Substitutions in a Minibinder Against a Chitinophaga Sigma-70 Factor

The target is an RNA polymerase sigma-70 factor from Chitinophaga.

Target sequence: MSDSPSKTLFDRFFAEHNDKIYRFAFKLTADHSRAQEITQQCFIRLWENIEQVRPDQDIFPLLFVYTKNLVIDNSRKLYREKKMLSEAARNQPPEAQEDASPLMMKEYESQLEKVIERMPEQRKAVYLLSRRLGYTHKEIADRLCISPATVKNHLTIALQFIRRELLQYYDMH

Starting binder sequence: DEEAEIELEILIGMHFFLIDQIKEYKDDPEKAAQYKKLFKEVLNQFKRVYKDEGDPSEVIEELISRFEEFLNE

Modelled complex:
């Protein structure tokens, strides 16, 4: 089997970086399927440009930029899709689904867990320490080596993110 | 400007990822410097998106101040 120099170089970069790119994408999306797709697209872009890459180049900064742009684009696309579905669903009365009230509470809790899992790890850690374990802002700040003001800002952003994601999911009218 | 808000939130997460990487590589100055350069690039994008498309937010302005403090450590 004859491998080209470009394929040999690409295979080396893939072996060296694929795990970190996946973990990076997963931390930003909190979704295995999205992280896997973003990682695949990242290396497809590397392959498309592989002839412009020097063999001794540190490729991680380029892969980081690819991944950043892919996560942003994927997230904007997902938002537009959810918005379109929410607008289409406004023509259906929500009371047609209210006789499943205990199932609605289980679905709400499931969606909340999905949203929490989509937070970046440090923001998720601040949220969980505060809301599930009852730590004060000061205790969280000491544990994570950040300021109490930064903890408060993390919590504010986390709660805004949760509210927006759940409202978009349940915005039927 | 809801798409700008989505971009800002993702960029916040990228800052915290890079902070973790810089701390992880504290004993490898060359790699830590690489992550700091990326952090600076992400911060510049964050500030530009906020200035150009973001709604005024005390939370985001505080985050920018904290990220600038971290960069200058």
């Amino acid at each position: 089997m004859s491998d080209s120099p470009s394929k040999t170089l690409f295979d080396r970069f893939f072996a060296e970086h694929n795990d970190k790119i996946y973990r990076f994408a997963f931390k930003l999306t909190a979704d295995h399927s999205r992280a896997q797709e973003i990682t695949q697209q990242c290396f497809i872009r590397l392959w498309e440009n592989i002839e412009q890459v020097r063999p001794d180049q540190d490729i991680f900064p380029l892969l980081f930029v690819y991944t950043k742009n892919l996560v942003i684009d994927n997230s904007r696309k997902l938002y537009r899709e959810k918005k379109m579905l929410s607008e289409a669903a406004r023509n259906q009365p929500p009371e047609a689904q209210e006789d499943a009230s205990p199932l609605m509470m289980k679905e709400y809790e499931s969606q909340l867990e999905k949203v929490i899992e989509r937070m970046p790890e440090q923001r998720k850690a601040v949220y969980l320490l505060s809301r599930r374990l009852g730590y004060t802002h000061k205790e969280i700040a000491d544990r994570l080596c950040i300021s109490p003001a930064t903890v408060k800002n993390h919590l504010t952003i986390a709660l805004q993110f949760i509210r927006r994601e759940l409202l978009q999911y349940y915005d039927m009218h | 400007d809801e798409e700008a808000e989505i971009e800002l939130e993702i960029l916040i997460g990228m800052h915290f990822f890079l902070i973790d990487q810089i701390k992880e590589y504290k004993d490898d100055p060359e790699k830590a410097a690489q992550y700091k350069k990326l952090f600076k690039e992400v911060l510049n994008q964050f500030k530009r998106v906020y200035k150009d498309e973001g709604d005024p937010s005390e939370v985001i302005e505080e985050l920018i101040s904290r990220f600038e403090e971290f960069l200058n450590e």

All structures and binding effects here are computed rather than measured, and the predictions may be mistaken.

1. Variant Phe16Glu is predicted to behave as an improved binder. Neither side chain at this position in the binder's first helix makes steady contact with the target, although the binder settles into a shifted position. Trading a hydrophobic ring for a carboxylate may suit a site left in solvent, but the contacts do not explain the gain. This variant becomes the current lead.

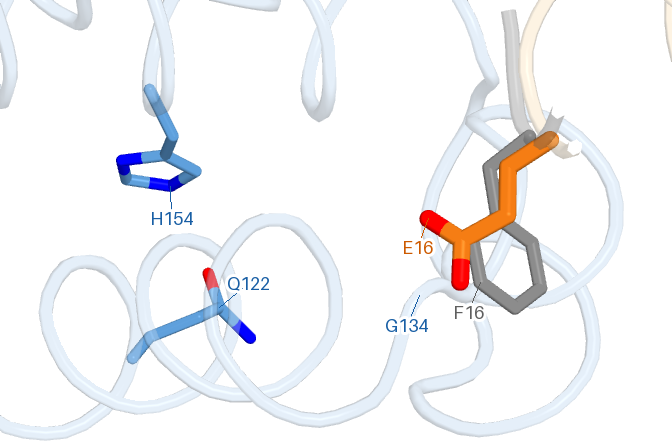
Phe16Glu near target Gln122, Gly134 and His154, with the old side chain gray, the new one orange and target residues blue. Throughout, dashed lines are the polar contacts of just the one model drawn; the text goes by what most predictions agree on, which may be fewer bonds.

2. Against the target, Gln21Trp makes for a far worse binder in the prediction. Gln21, in the first helix, hydrogen-bonds to target Lys20; with tryptophan, no reliable binding arrangement emerges. The bulky indole probably cannot replace a slender amide that accepts a hydrogen bond from lysine. Gln21 stays.

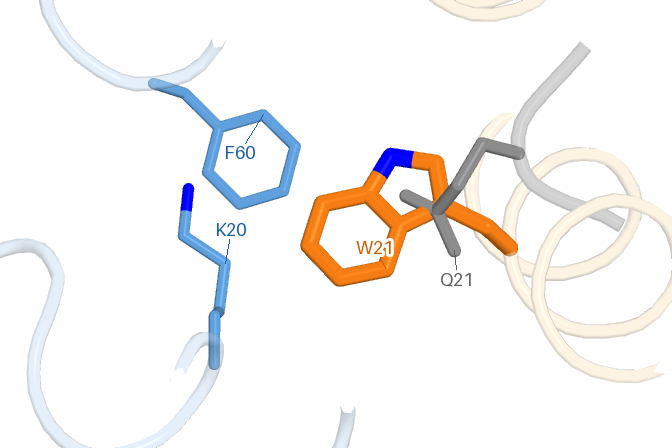
Gln21Trp with target Lys20 and Phe60.

3. Tyr35Thr yields a binder expected to grip the target much less firmly than the current lead. Tyr35, in the second helix, rests against target Phe60, whereas threonine finds no lasting partner. The binder shifts, its Gln34 loses target Asp58 and Pro61, and its Gln45 leaves target Lys68. The aromatic contact appears to steady this helix, so tyrosine is retained.

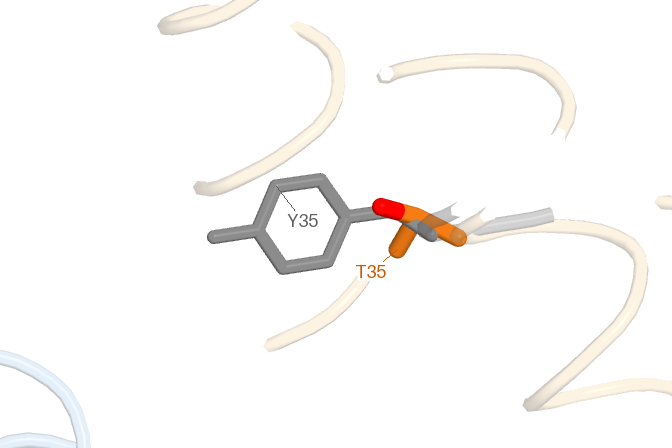
Tyr35Thr, with the old binder overlaid on the new pose and no target residue near enough to draw.

4. In terms of predicted binding, Ile10Tyr is neither a gain nor a loss. Ile10, in the first helix, lies against target Val71 and Ile72. Tyrosine keeps Val71, gives up Ile72, reaches Leu28 and Ser75, and hydrogen-bonds to target Arg34. As the binder moves, its Leu11 and Met14 take over Ile72, while its Ile6 leaves target Ser75. The rearrangement seems to be an even trade, and Ile10 remains.

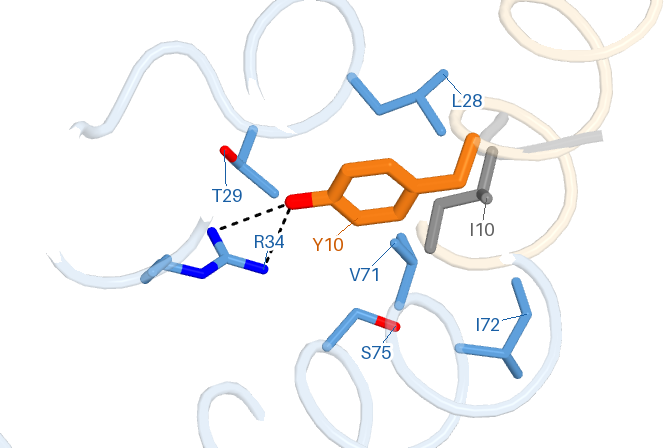
Ile10Tyr with target Leu28, Thr29, Arg34, Val71, Ile72 and Ser75.

5. Variant Glu3Gln is modelled as equivalent to the current lead. Glu3, near the start of the first helix, touches target Tyr79 and forms a salt bridge with Arg80. Neutral glutamine lies along Arg76 and Tyr79 instead, and binder Ile6 loses target Ser75. The salt bridge appears dispensable, as exposed ion pairs often are. The substitution is not adopted.

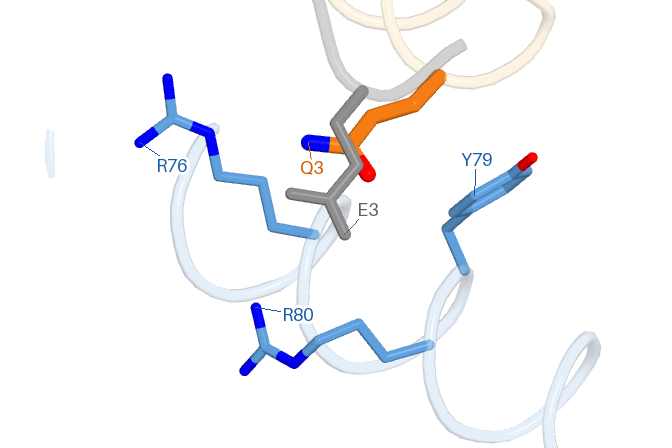
Glu3Gln with target Arg76, Tyr79 and Arg80.

6. Against the target, Glu3Asp leaves predicted binding essentially unchanged. The shorter acid preserves the salt bridge to target Arg80 and exchanges Tyr79 for Arg76, with which it makes a backbone hydrogen bond. Binder Ile6 also gains target Arg76, and binder Leu38 gains target Phe60. These additions bring no evident benefit, and the current lead stands.

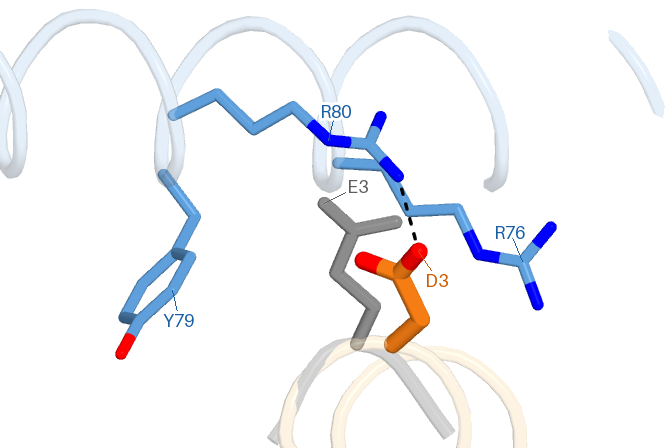
Glu3Asp with target Arg76, Tyr79 and Arg80.

7. Leu38Val yields a binder predicted to hold the target far more weakly than the current lead. Leu38, in the second helix, sits against target Pro61 and Phe64. Valine touches these and Phe60 too, but the binder shifts, separating its Phe17 from target Phe60 and its Gln34 from target Pro61. A shorter side chain may reach this patch only by drawing the helix out of place. Leucine is kept.

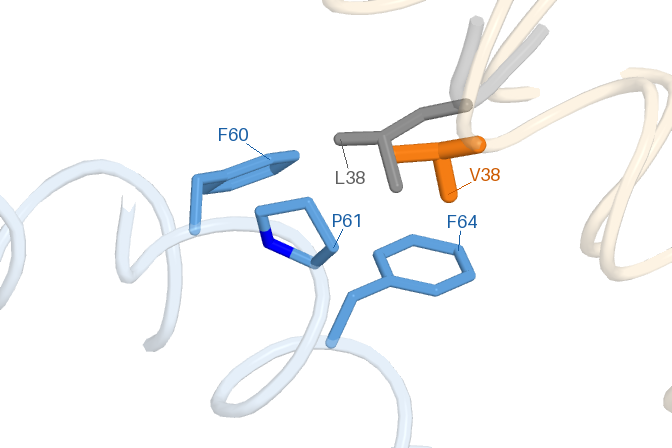
Leu38Val with target Phe60, Pro61 and Phe64.

8. In terms of computed binding, Tyr35Asn is a long step backward. Asparagine only grazes target Phe60, which tyrosine covers. In the shifted complex, binder Leu38 picks up Phe60, but binder Phe17 loses it, and binder Gln34 parts from target Asp58 and Pro61. Like threonine, this small polar residue seems unable to stand in for a ring, and Tyr35 stays.

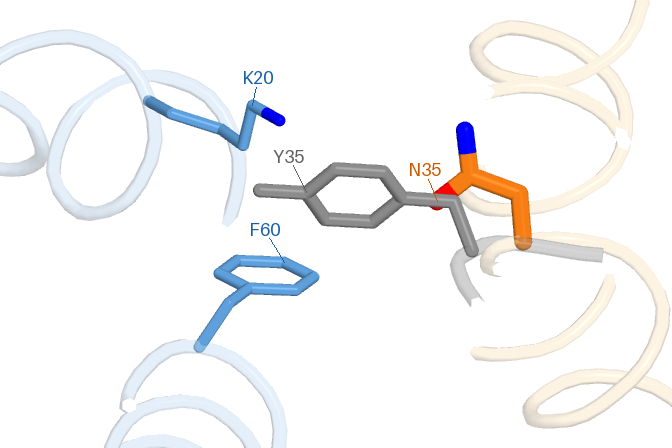
Tyr35Asn with target Lys20 and Phe60.

9. Variant Glu7Asp is predicted to behave as a compromised binder. Glu7, in the first helix, leans on target Ile72 and forms a salt bridge with Arg76. Aspartate, a methylene shorter, scarcely reaches Arg76. The binder moves, bringing its Phe17 and Gln21 against target Lys20 but taking its Gln45 off target Lys68. The right charge apparently needs sufficient reach, so glutamate is retained.

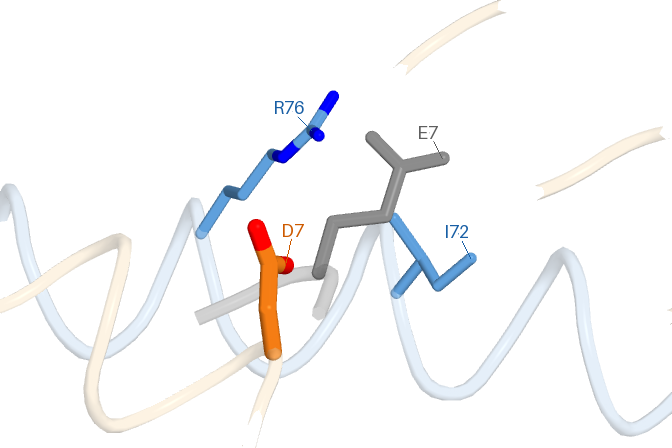
Glu7Asp with target Ile72 and Arg76.

10. Against the target, Met14Trp makes for a much poorer binder in the model. Met14, in the first helix, nestles among target Phe24, Leu28, Phe64 and Lys68. Tryptophan keeps these and adds Thr67 and Val71, yet binder Phe17 loses target Phe60 and binder Gln34 loses target Pro61. A rigid indole probably crowds a site that flexible methionine fills comfortably. Met14 remains.

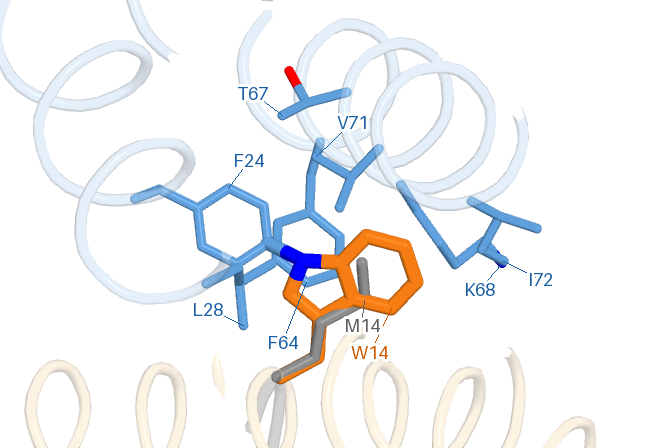
Met14Trp with target Phe24, Leu28, Phe64, Thr67, Lys68, Val71 and Ile72, the old binder overlaid on the new pose.

11. Glu3Met yields a binder expected to grip more firmly than the current lead. Methionine abandons the salt bridge to target Arg80 and lies along Ser75, Arg76 and Tyr79. The binder shifts: its Glu16 now forms a salt bridge with target Lys27, its Phe17 meets target Lys20, and its Leu38 meets target Phe60. Meanwhile, binder Ile6 loses target Ser75 and Tyr79, and binder Glu7 loses target Ile72.

Since glutamine and aspartate bring no gain here, nonpolar packing against the target's tyrosine ring and arginine stem plausibly helps, though the repositioning may also contribute. Phe16Glu + Glu3Met becomes the current lead.

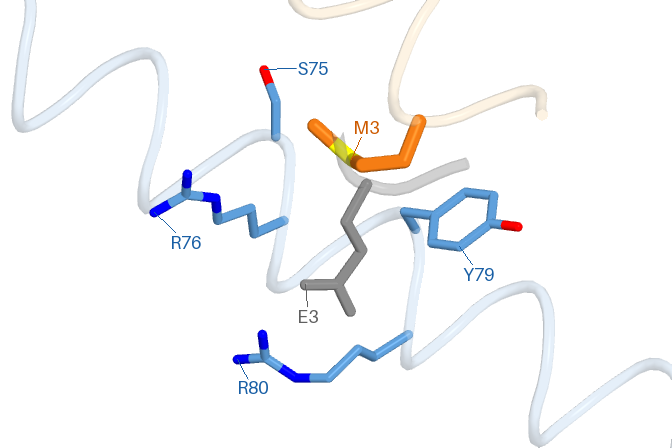
Glu3Met with target Ser75, Arg76, Tyr79 and Arg80.

12. In terms of predicted binding, Leu38Phe falls far behind the current lead. Leucine now contacts target Phe60 and Phe64. Phenylalanine keeps Phe64 but leaves Phe60 for Pro61 and Val65, and the binder is displaced. That displacement may matter more than ring size itself. The substitution is dropped.

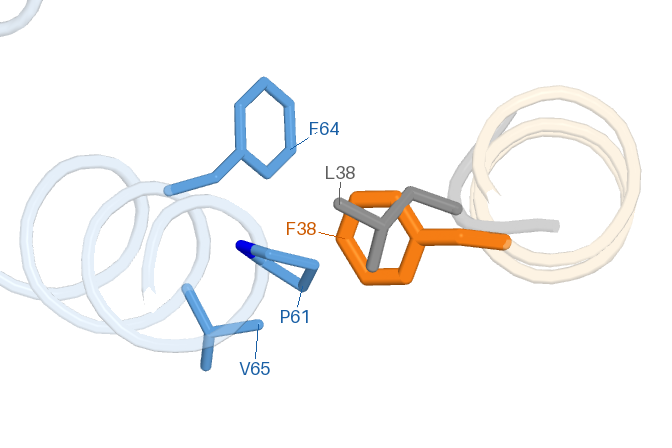
Leu38Phe with target Pro61, Phe64 and Val65, the old binder overlaid on the new pose.

13. Variant Leu11Tyr is computed to be an improved binder. Neither leucine nor tyrosine at this first-helix position touches the target consistently, so direct contacts leave the gain unexplained. An indirect effect on the binder's own helices is conceivable. Phe16Glu + Glu3Met + Leu11Tyr becomes the current lead.

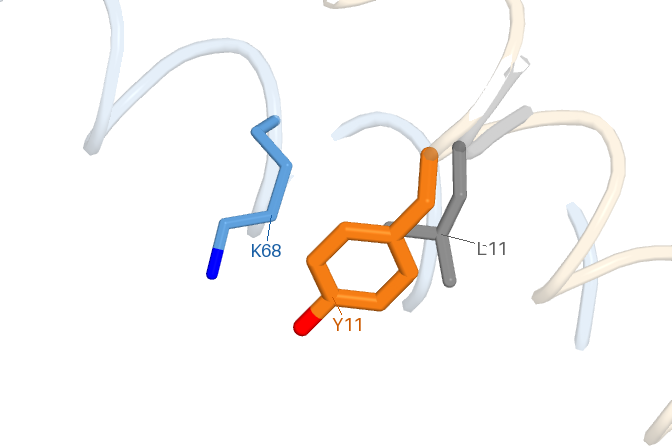
Leu11Tyr with target Lys68.

14. Against the target, Leu38Tyr makes little difference to predicted binding. In the current lead, leucine touches target Phe60, Pro61 and Phe64. Tyrosine gives up Phe64 and hydrogen-bonds to Asp58. Binder Phe17 gains target Phe64, binder Asp20 pairs with target Lys27, and binder Gln34 hydrogen-bonds to target Asp58, while binder Met14 loses target Leu28. Gains and losses seem to cancel, and leucine stays.

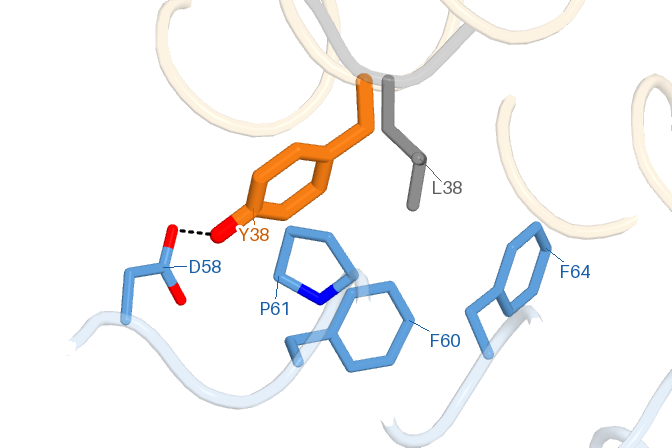
Leu38Tyr with target Asp58, Phe60, Pro61 and Phe64.

15. Leu38Phe, now made alongside Tyr11, yields a binder predicted to grip about as firmly as the current lead. The ring keeps leucine's partners, target Phe60, Pro61 and Phe64, although binder Met14 loses target Leu28 and binder Val42 loses target Phe64. Unlike in variant 12, the binder stays in place, suggesting that tolerance for a ring depends on the surrounding sequence. The substitution is not carried forward.

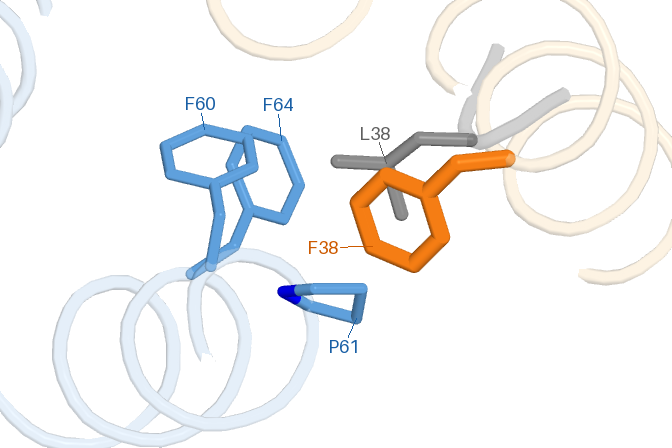
Leu38Phe with target Phe60, Pro61 and Phe64.

The best design overall is Glu3Met + Leu11Tyr + Phe16Glu. Its interface is modelled with confidence, and it is predicted to bind far better than the starting design.

Final binder sequence: DEMAEIELEIYIGMHEFLIDQIKEYKDDPEKAAQYKKLFKEVLNQFKRVYKDEGDPSEVIEELISRFEEFLNE

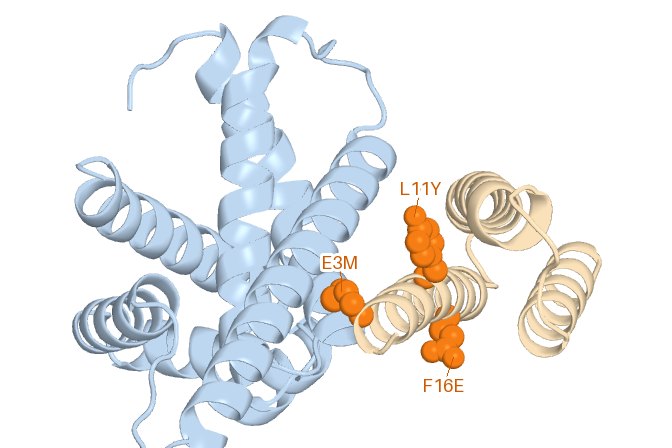
The final complex, with the target pale blue, the binder pale orange and the side chains that differ from the start as orange spheres.

For this target, the predictions favor a closely fitted hydrophobic center. Binder Met14 supplies a flexible chain among target Phe24, Leu28 and Phe64, flanked by binder Ile10 on target Val71 and Ile72 and binder Phe17 on target Phe24. Binder Leu18, Leu38 and Val42 gather around target Phe64, and position 35 is best served by an aromatic ring against target Phe60. Leucine is the dependable choice at 38, where a ring at best matches it.

Around that center, the predictions favor methionine at binder position 3 against target Arg76 and Tyr79, glutamates at 7 and 16 for target Arg76 and Lys27, and glutamine at 21 for target Lys20. Tyrosine is preferred at 11 for reasons that remain unclear. They disfavor tryptophan at 14 or 21, small polar residues at 35, and shortened side chains at 7 or 38. Added contacts alone are a poor guide, because a side chain that touches more of the target can still unsettle the rest of the interface.